# Reshaping a nanobody against acylphosphatase, round by round

The target is a Pseudomonadota acylphosphatase, from a family of small enzymes that cleave acyl phosphates. The nanobody covers a patch built from a glycine-containing loop, the start of the helix that follows it, part of a strand, and the chain's end. The patch mixes positive arginines with small polar residues and a proline. All structures and rankings here come from computation, not from experiments, so whether any of these designs really binds is unknown.

Target sequence: MIARRYRVSGRVQGVSFRAWLQDEARHAGLAGWCRNRLDGSVETVLCGGEGDVAAMAARLQQGPSHAKVEQVEDLGETDLVDGDFEIRPTG

Starting nanobody: QVQLVESGGGLVQSGDSLRLSCTASGRISGAIELGWYRQAPGKRRELVADILITGIIDYADSVKGRFTISRDNTKDTVYLQMNSLKPEDTAVYYCNAAYLGSDPQYWGKGTQVTVSS

The two are predicted to dock like this:
């Protein structure tokens, strides 16, 4: 059980990225959250089994069909998150 | 404290339109983010649409092209225009506003939208 934080850069806001990520994470059984950042990126914490987290992180490179992901930055391990996968307020 | 009150829900037929309103007790011009979420029976709550303070508007793929979010800062009101409604859109719709500070989120009580075939 791990939690890792990522920053996704590119054309990732206004393209249904957070809704897509929430749906994908829920189907994969991951806890965590995502949010828009004021710098134009999407920030996410993926929490679950190491293999499931790694698989979801790889999917971030693709994103939903209208997104253009330019970078997925791994920001390292973070505190575990219980429960659902949430969309949090922009910050 | 900001209170959000939704209105405009109801029972409609497939193909109909509805316009939801969400009136805030405080200024919405300072909100970092304003949005609509929905929760269908037996499902988890999902984002429908939101507006960032930067002006970026986002929609869930399932509603894109059919729903339009907008705001009127002079009335402190957020709207969701819902066109071409489908039975799958049946849910309680919640208004959400986010601000900077120690309690950054506010939610309305929700308004029921029911779409019959």
């Amino acid at each position: 059980m791990i939690a890792r934080r990522y920053r996704v850069s590119g054309r990732v806001q206004g393209v249904s990225f957070r809704a897509w990520l929430q749906d994908e994470a829920r189907h994969a059984g991951l806890a965590g959250w995502c949010r828009n950042r004021l710098d134009g990126s999407v920030e996410t914490v993926l929490c679950g089994g190491e293999g499931d987290v790694a698989a979801m992180a790889a999917r971030l490179q693709q994103g939903p069909s209208h997104a253009k992901v330019e970078q997925v930055e791994d920001l390292g391990e973070t505190d575990l998150v219980d429960g659902d996968f949430e969309i949090r307020p922009t910050g | 404290q900001v209170q959000l009150v939704e209105s405009g829900g109801g029972l409609v037929q497939s193909g109909d339109s509805l316009r939801l309103s969400c009136t805030a007790s405080g200024r919405i011009s300072g909100a970092i983010e304003l949005g609509w979420y929905r929760q269908a029976p037996g499902k988890r709550r999902e984002l429908v649409a939101d507006i960032l303070i930067t002006g970026i508007i986002d929609y869930a793929d399932s509603v894109k092209g059919r729903f339009t979010i907008s705001r009127d800062n002079t009335k402190d009101t957020v709207y969701l225009q819902m066109n071409s409604l489908k039975p799958e859109d049946t849910a309680v719709y919640y208004c959400n506003a986010a601000y900077l500070g120690s309690d950054p989120q506010y939610w309305g009580k929700g308004t029921q939208v029911t779409v019959s075939s």

Numbering runs sequentially along each chain. On the starting nanobody, E33, D50 and D58 form salt bridges with the target's R18. E33 also hydrogen-bonds to T90, while D58 bonds to the backbone of V15 and S16. I32 and L52 rest on T90, I56 on Q13, and A98 and Q105 on P89. From the framework, R44 pairs with D84, although R26 lies close by with a like charge, and L47 touches I87.

Each round changes the parent, the best design so far. A variant that ranks higher becomes the next parent; otherwise the parent stays.

Round 1. The mutation is D to R at position 50, in CDR2. In the parent, D50 forms a salt bridge with the target's R18. The variant ranks far worse, and the parent stays. The model finds no dependable placement for R50. A likely reason is charge: an attractive pair becomes two positive side chains facing each other.

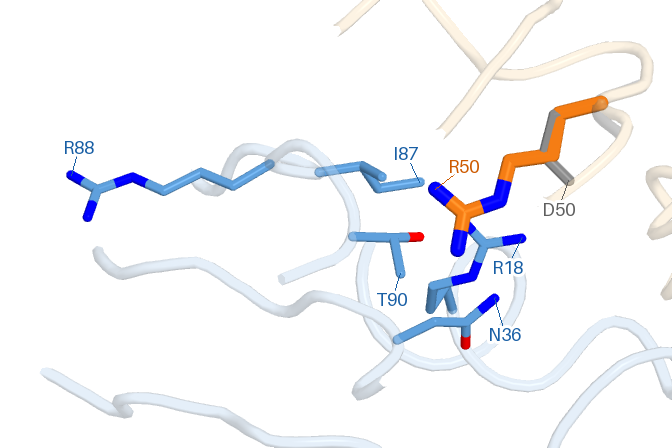
D to R at position 50, laid onto the parent's pose, with the old side chain gray, the new one orange and target residues R18, N36, I87, R88 and T90 blue. Each close-up shows one of several predicted models, with close polar atoms joined by dashes; only those that persist from model to model count as bonds in the text.

Round 2. Also in CDR2, I becomes Y at position 56. The old isoleucine makes a hydrophobic contact with the target's Q13. Predicted binding is far weaker with tyrosine, so the parent is kept. No reliable arrangement emerges for Y56, perhaps because the larger, partly polar ring doesn't suit a place held by a mid-sized hydrophobic residue.

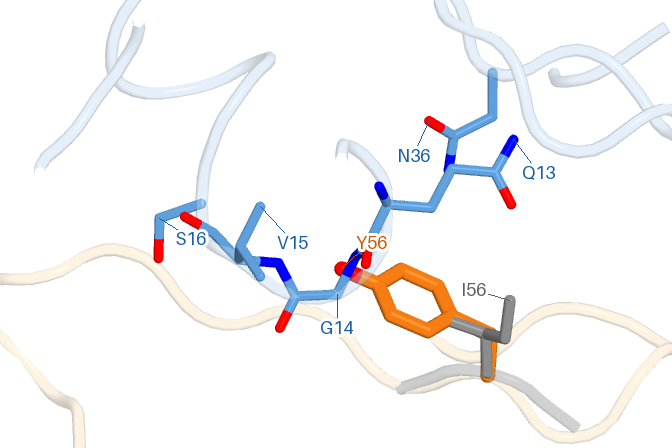
I to Y at position 56, laid onto the parent's pose, near target residues Q13, G14, V15, S16 and N36.

Round 3. D to L at position 58 changes a busy CDR2 residue. D58 touches the target's G14, hydrogen-bonds to the backbone of V15 and S16, and forms a salt bridge with R18. By the score the variant is far inferior, and the parent remains. L58 has no trustworthy modelled position. Leucine can supply neither the negative charge nor the side-chain hydrogen bonds, which probably explains the drop.

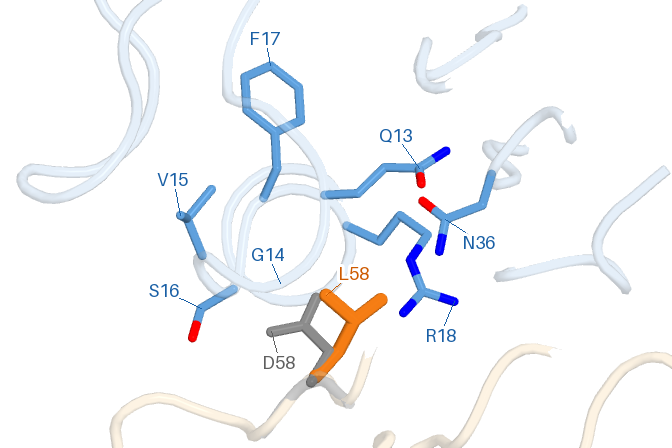
D to L at position 58, laid onto the parent's pose, near target residues Q13 through R18 and N36.

Round 4. In CDR1, S becomes F at position 29. The parent's S29 has no steady contact with the target. The variant ranks better and becomes the new parent. Yet F29 has no steady target contact either, and nearby I32 loses its contact with T90. The contacts don't explain the gain.

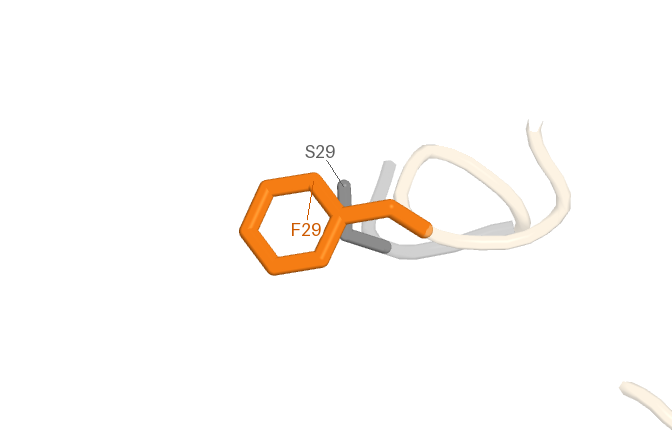
S to F at position 29, with no target residue close enough to be drawn.

Round 5. Two CDR2 mutations arrive together: D to E at position 50 and D to Y at position 58. D50 pairs with the target's R18; D58 does too, while also bonding to the loop backbone at V15 and S16. The pair is predicted to impair binding severely, so neither is carried forward. Neither new residue settles into a confident position. E50 keeps the negative charge while Y58 gives it up, which may contribute, but the two effects can't be separated.

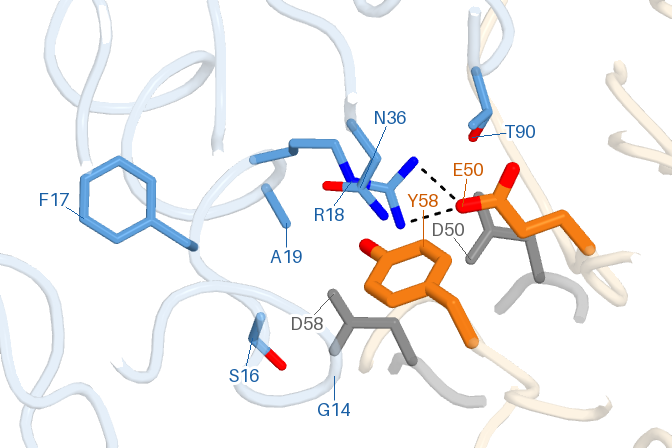
D to E at position 50 and D to Y at position 58, with target residues G14, S16, F17, R18, A19, N36 and T90.

Round 6. Another pair: E to K at position 33, in CDR1, and D to R at position 50. Both old residues form salt bridges with the target's R18, and E33 also hydrogen-bonds to T90's side chain and backbone. The double variant ranks far lower, leaving the parent unchanged. The model can't place K33 or R50 with confidence. Swapping two negative charges for two positive ones near an arginine likely creates repulsion, though the shares of blame remain unknown.

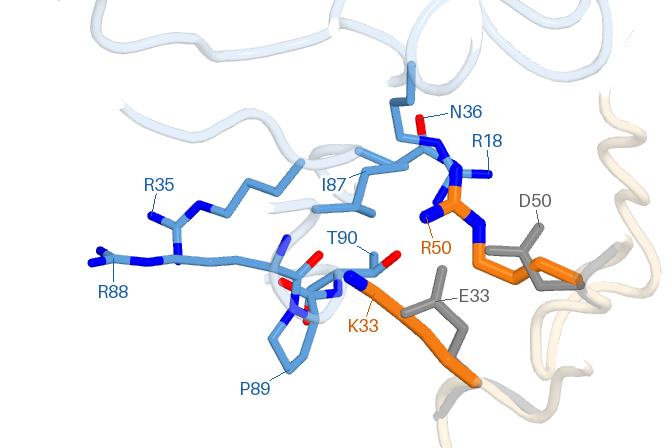
E to K at position 33 and D to R at position 50, laid onto the parent's pose, near target residues R18, R35, N36, I87, R88, P89 and T90.

Round 7. Position 56 changes from I to D. The parent's I56 rests against the target's Q13. Predicted binding is much weaker, and isoleucine stays. D56 gets no dependable pose. Aspartate is smaller and charged, so it probably can't replace the hydrophobic contact.

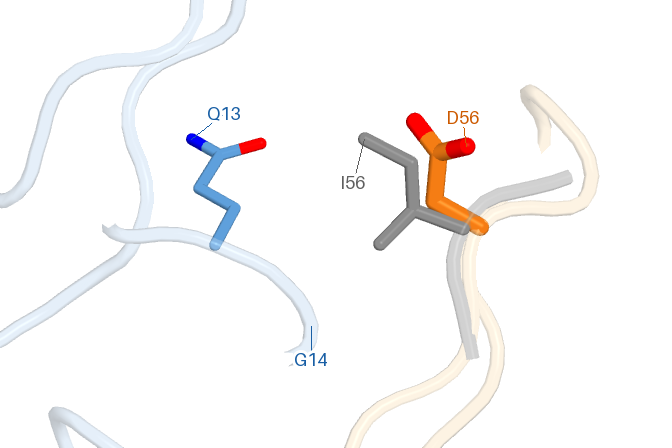
I to D at position 56, laid onto the parent's pose, near target residues Q13 and G14.

Round 8. In CDR3, Q becomes F at position 105. The parent's glutamine lies against the target's P89. This variant is superior by the score and becomes the new parent. F105 still covers P89 and now reaches R88 as well. E33 gains a packing contact with T90, while I32 loses one with L38. The broad aromatic ring plausibly offers more nonpolar surface than glutamine did.

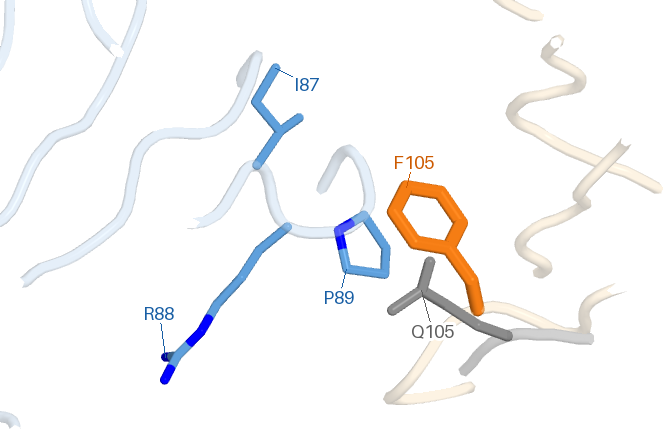
Q to F at position 105, near target residues I87, R88 and P89.

Round 9. Two CDR3 mutations are made at once: A to G at position 98 and D to P at position 103. A98 packs against the target's P89, which D103 only grazes. Together they are predicted to improve binding, and both are carried forward. G98 now only skims P89, and P103 has no steady contact. Elsewhere, I32 regains T90, E33 reaches P89 but loses its salt bridge with R18, and D58 adds a hydrogen bond to G14's backbone. These shifts might account for the gain, but neither mutation can claim it alone.

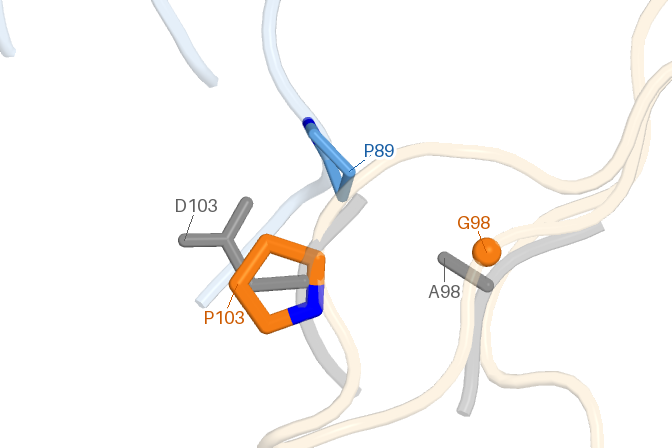
A to G at position 98 and D to P at position 103, near target residue P89.

Round 10. E becomes A at position 33. In the current parent, E33 packs on the target's P89 and T90 and hydrogen-bonds to T90's side chain and backbone. The variant ranks far worse, so E33 stays. The nanobody takes up a different pose, with A33 against H66. Alanine's short, nonpolar side chain can't make the lost hydrogen bonds, a likely part of the problem.

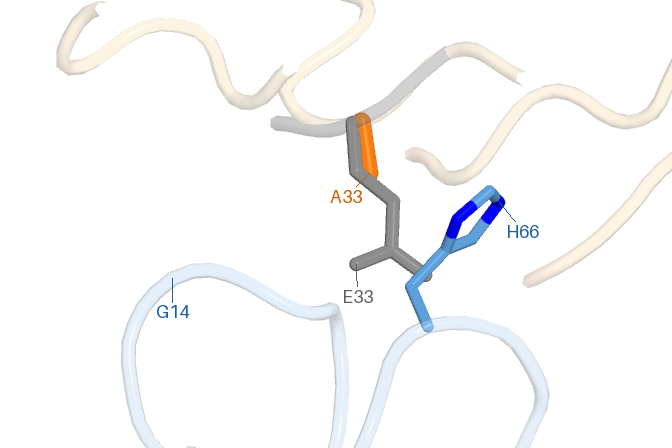
E to A at position 33, with the old binder laid onto the new pose, near target residues G14 and H66.

Round 11. At position 105, F becomes L. The parent's phenylalanine spans the target's R88 and P89. By the score, the change is far inferior, and the parent holds. L105 keeps P89 but loses R88. Leucine is hydrophobic too, so the smaller, nonaromatic side chain is the likelier weakness.

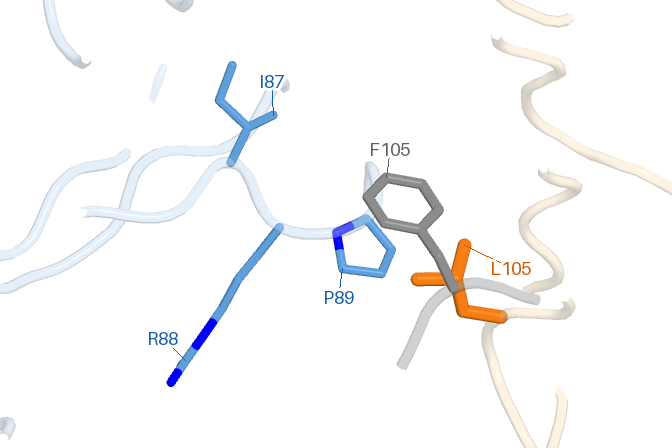
F to L at position 105, near target residues I87, R88 and P89.

Round 12. L to E at position 52 puts a charge into CDR2. L52 packs on the target's N36 and T90. Predicted binding is weaker, though the drop is less severe than a collapse, and the parent stays. E52 hydrogen-bonds to N36 and T90 and still packs on T90. E33 regains its salt bridge with R18 but loses its packing on P89 and T90, and D58 loses its bond to G14's backbone. The new polar contacts apparently don't repay the lost hydrophobic ones.

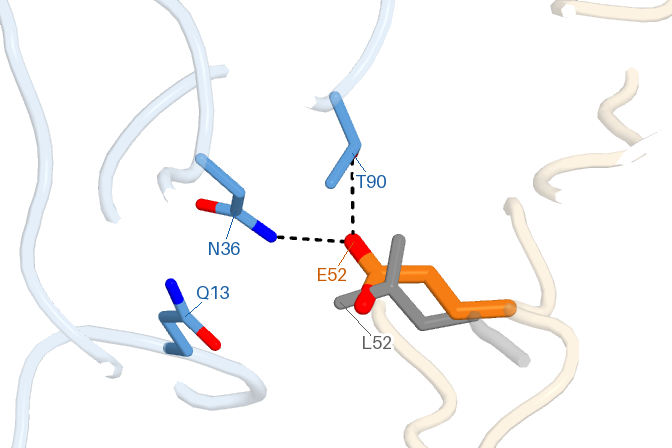
L to E at position 52, near target residues Q13, N36 and T90.

Round 13. D to R at position 50 returns, now on a parent with a changed CDR1 and CDR3. D50 still forms its salt bridge with the target's R18. The variant ranks far lower, and D50 is retained. As on the starting design, R50 can't be placed reliably. Repulsion between like charges remains the simplest explanation.

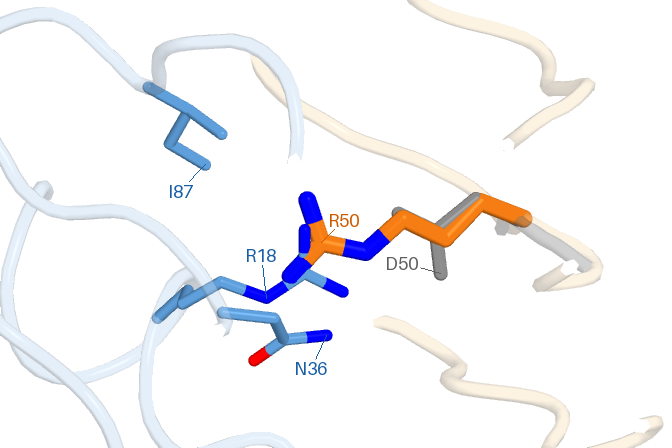
D to R at position 50, laid onto the parent's pose, near target residues R18, N36 and I87.

Round 14. In CDR3, G becomes L at position 98. The parent's glycine barely meets the target's P89. Binding is predicted to be far weaker, so glycine stays. No confident position appears for L98. Its bulk is the likely trouble where only glycine and alanine have been accommodated.

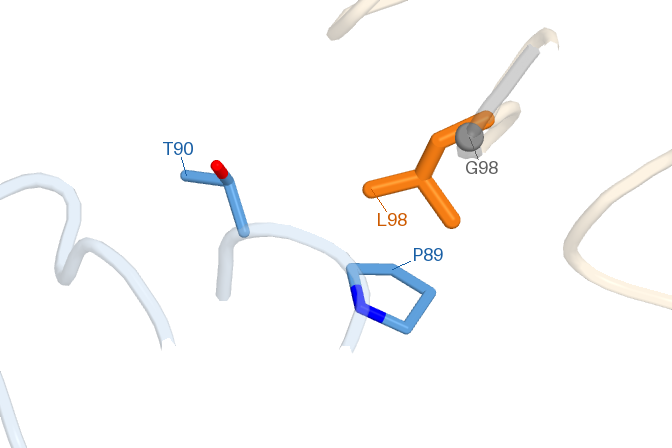
G to L at position 98, laid onto the parent's pose, near target residues P89 and T90.

Round 15. Position 33 changes from E to L. The old glutamate hydrogen-bonds to the target's T90 and packs on both T90 and P89. The variant ranks much worse; the parent is unchanged. L33 has no well-defined placement. Leucine offers a nonpolar surface but cannot replace glutamate's hydrogen bonds, which may be what counts.

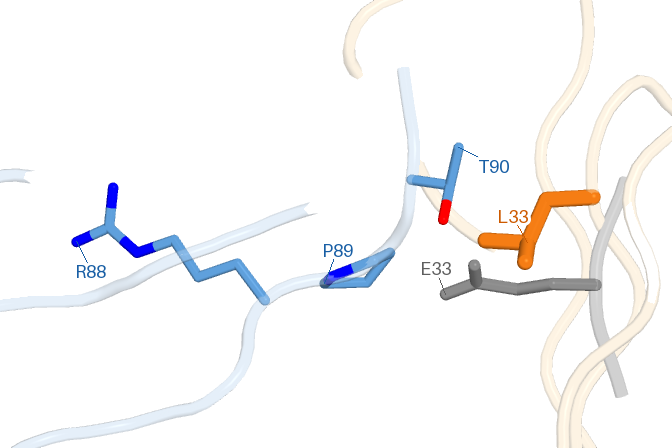
E to L at position 33, near target residues R88, P89 and T90.

Round 16. F becomes I at position 105, where the parent's ring packs on the target's R88 and P89. The result is far inferior by the score, and phenylalanine stays. I105 touches P89 but not R88, while L100 picks up a contact with L38. That extra contact doesn't compensate, perhaps because isoleucine lacks the ring's size and aromatic surface.

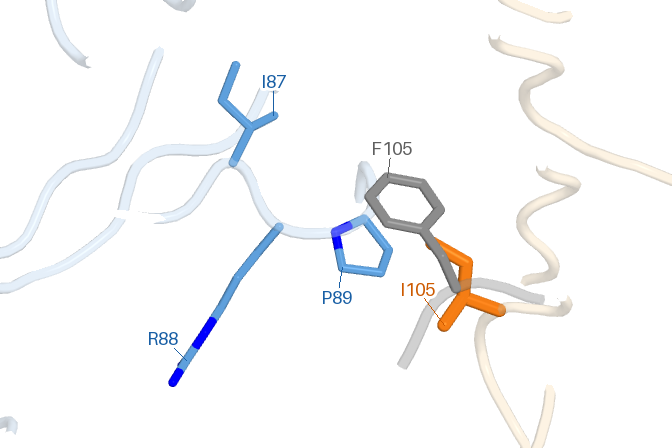
F to I at position 105, near target residues I87, R88 and P89.

Round 17. E to W at position 33 replaces a charged side chain with a large aromatic one. E33 hydrogen-bonds to the target's T90 and packs on P89 and T90. Predicted binding is far weaker, and the parent is kept. W33 isn't placed with any confidence. Tryptophan is bulkier and lacks the carboxylate, and either difference could be responsible.

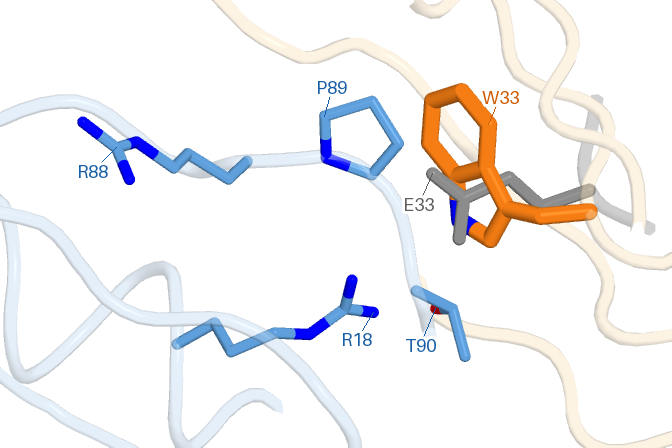
E to W at position 33, near target residues R18, R88, P89 and T90.

Round 18. D becomes S at position 50, removing the charge that pairs with the target's R18. The variant ranks far worse, so aspartate stays. S50 does hydrogen-bond to R18, and E33 regains a salt bridge there, but E33 loses P89 and its bond to T90's backbone. L52 loses N36, while P104 gains P89. A neutral hydrogen bond probably makes a poor substitute for D50's charged pairing.

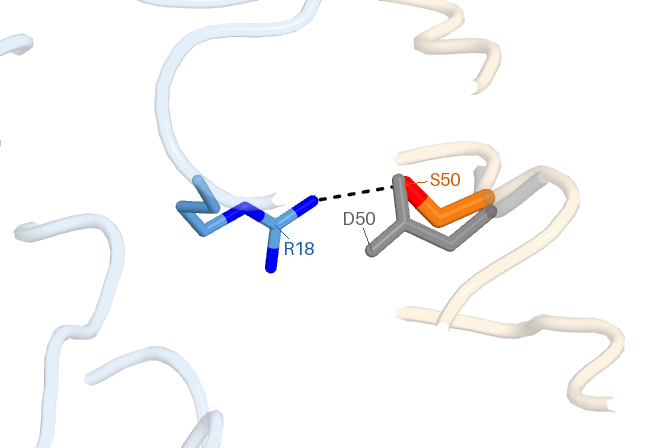
D to S at position 50, near target residue R18.

Round 19. At position 50, D becomes N, close to aspartate in size but neutral. The parent's D50 has its salt bridge with the target's R18. The variant is predicted to impair binding severely, and the parent stands. N50 hydrogen-bonds to R18, while L52 loses its contact with N36. With size nearly unchanged, the missing negative charge is the likeliest cause.

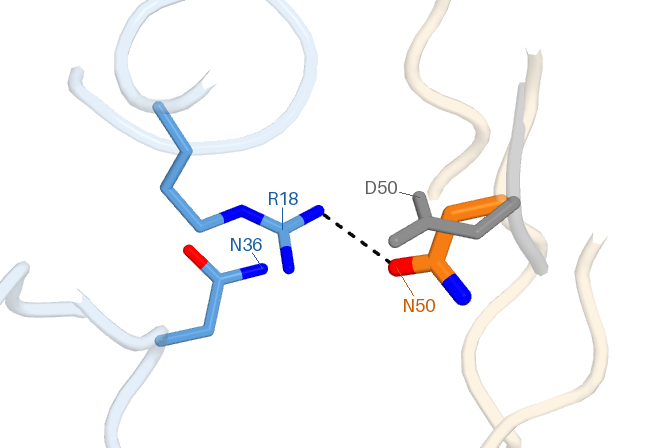
D to N at position 50, near target residues R18 and N36.

The best design overall is the parent from round 9. It carries S29F, A98G, D103P and Q105F, and ranks far better than the starting nanobody, with a confidently predicted interface.

Final nanobody: QVQLVESGGGLVQSGDSLRLSCTASGRIFGAIELGWYRQAPGKRRELVADILITGIIDYADSVKGRFTISRDNTKDTVYLQMNSLKPEDTAVYYCNAGYLGSPPFYWGKGTQVTVSS

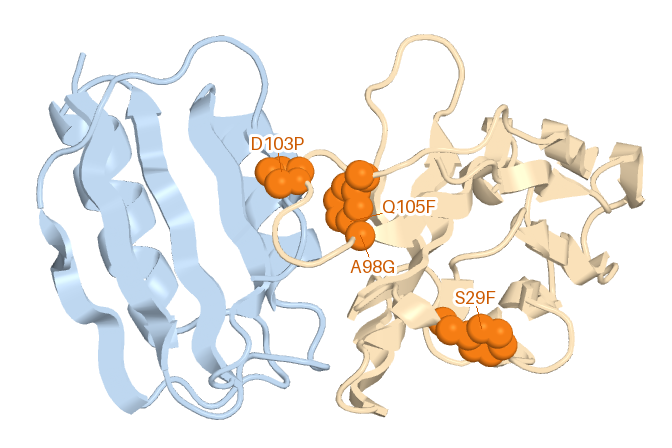
The whole final complex, with the target pale blue, the binder pale orange and the side chains that differ from the start shown as orange spheres.

What this target wants from a binder

The predictions favor negative charge facing the target's R18. At position 50, aspartate outranks arginine, serine and asparagine, so a hydrogen bond alone doesn't suffice. Glutamate there was tried only alongside a change at 58, so it remains an open question. At 58, aspartate is favored for its charge and its bonds to the G14–S16 loop; leucine fares far worse, while tyrosine was tested only in a pair.

Position 33 favors glutamate, which hydrogen-bonds to T90; alanine, leucine and tryptophan all rank far lower. Hydrophobic side chains suit 52 and 56: leucine beside N36 and T90, and isoleucine beside Q13. Avoid acidic residues at both, and tyrosine at 56.

Over R88 and P89, position 105 favors phenylalanine above glutamine, leucine and isoleucine. Keep position 98 small: leucine ranks far worse than glycine, although glycine's advantage over alanine can't be separated from the proline at 103. Phenylalanine at 29 helps in the predictions without a visible reason. The framework contacts, including R44 with D84 and L47 with I87, were never varied, so their importance remains untested.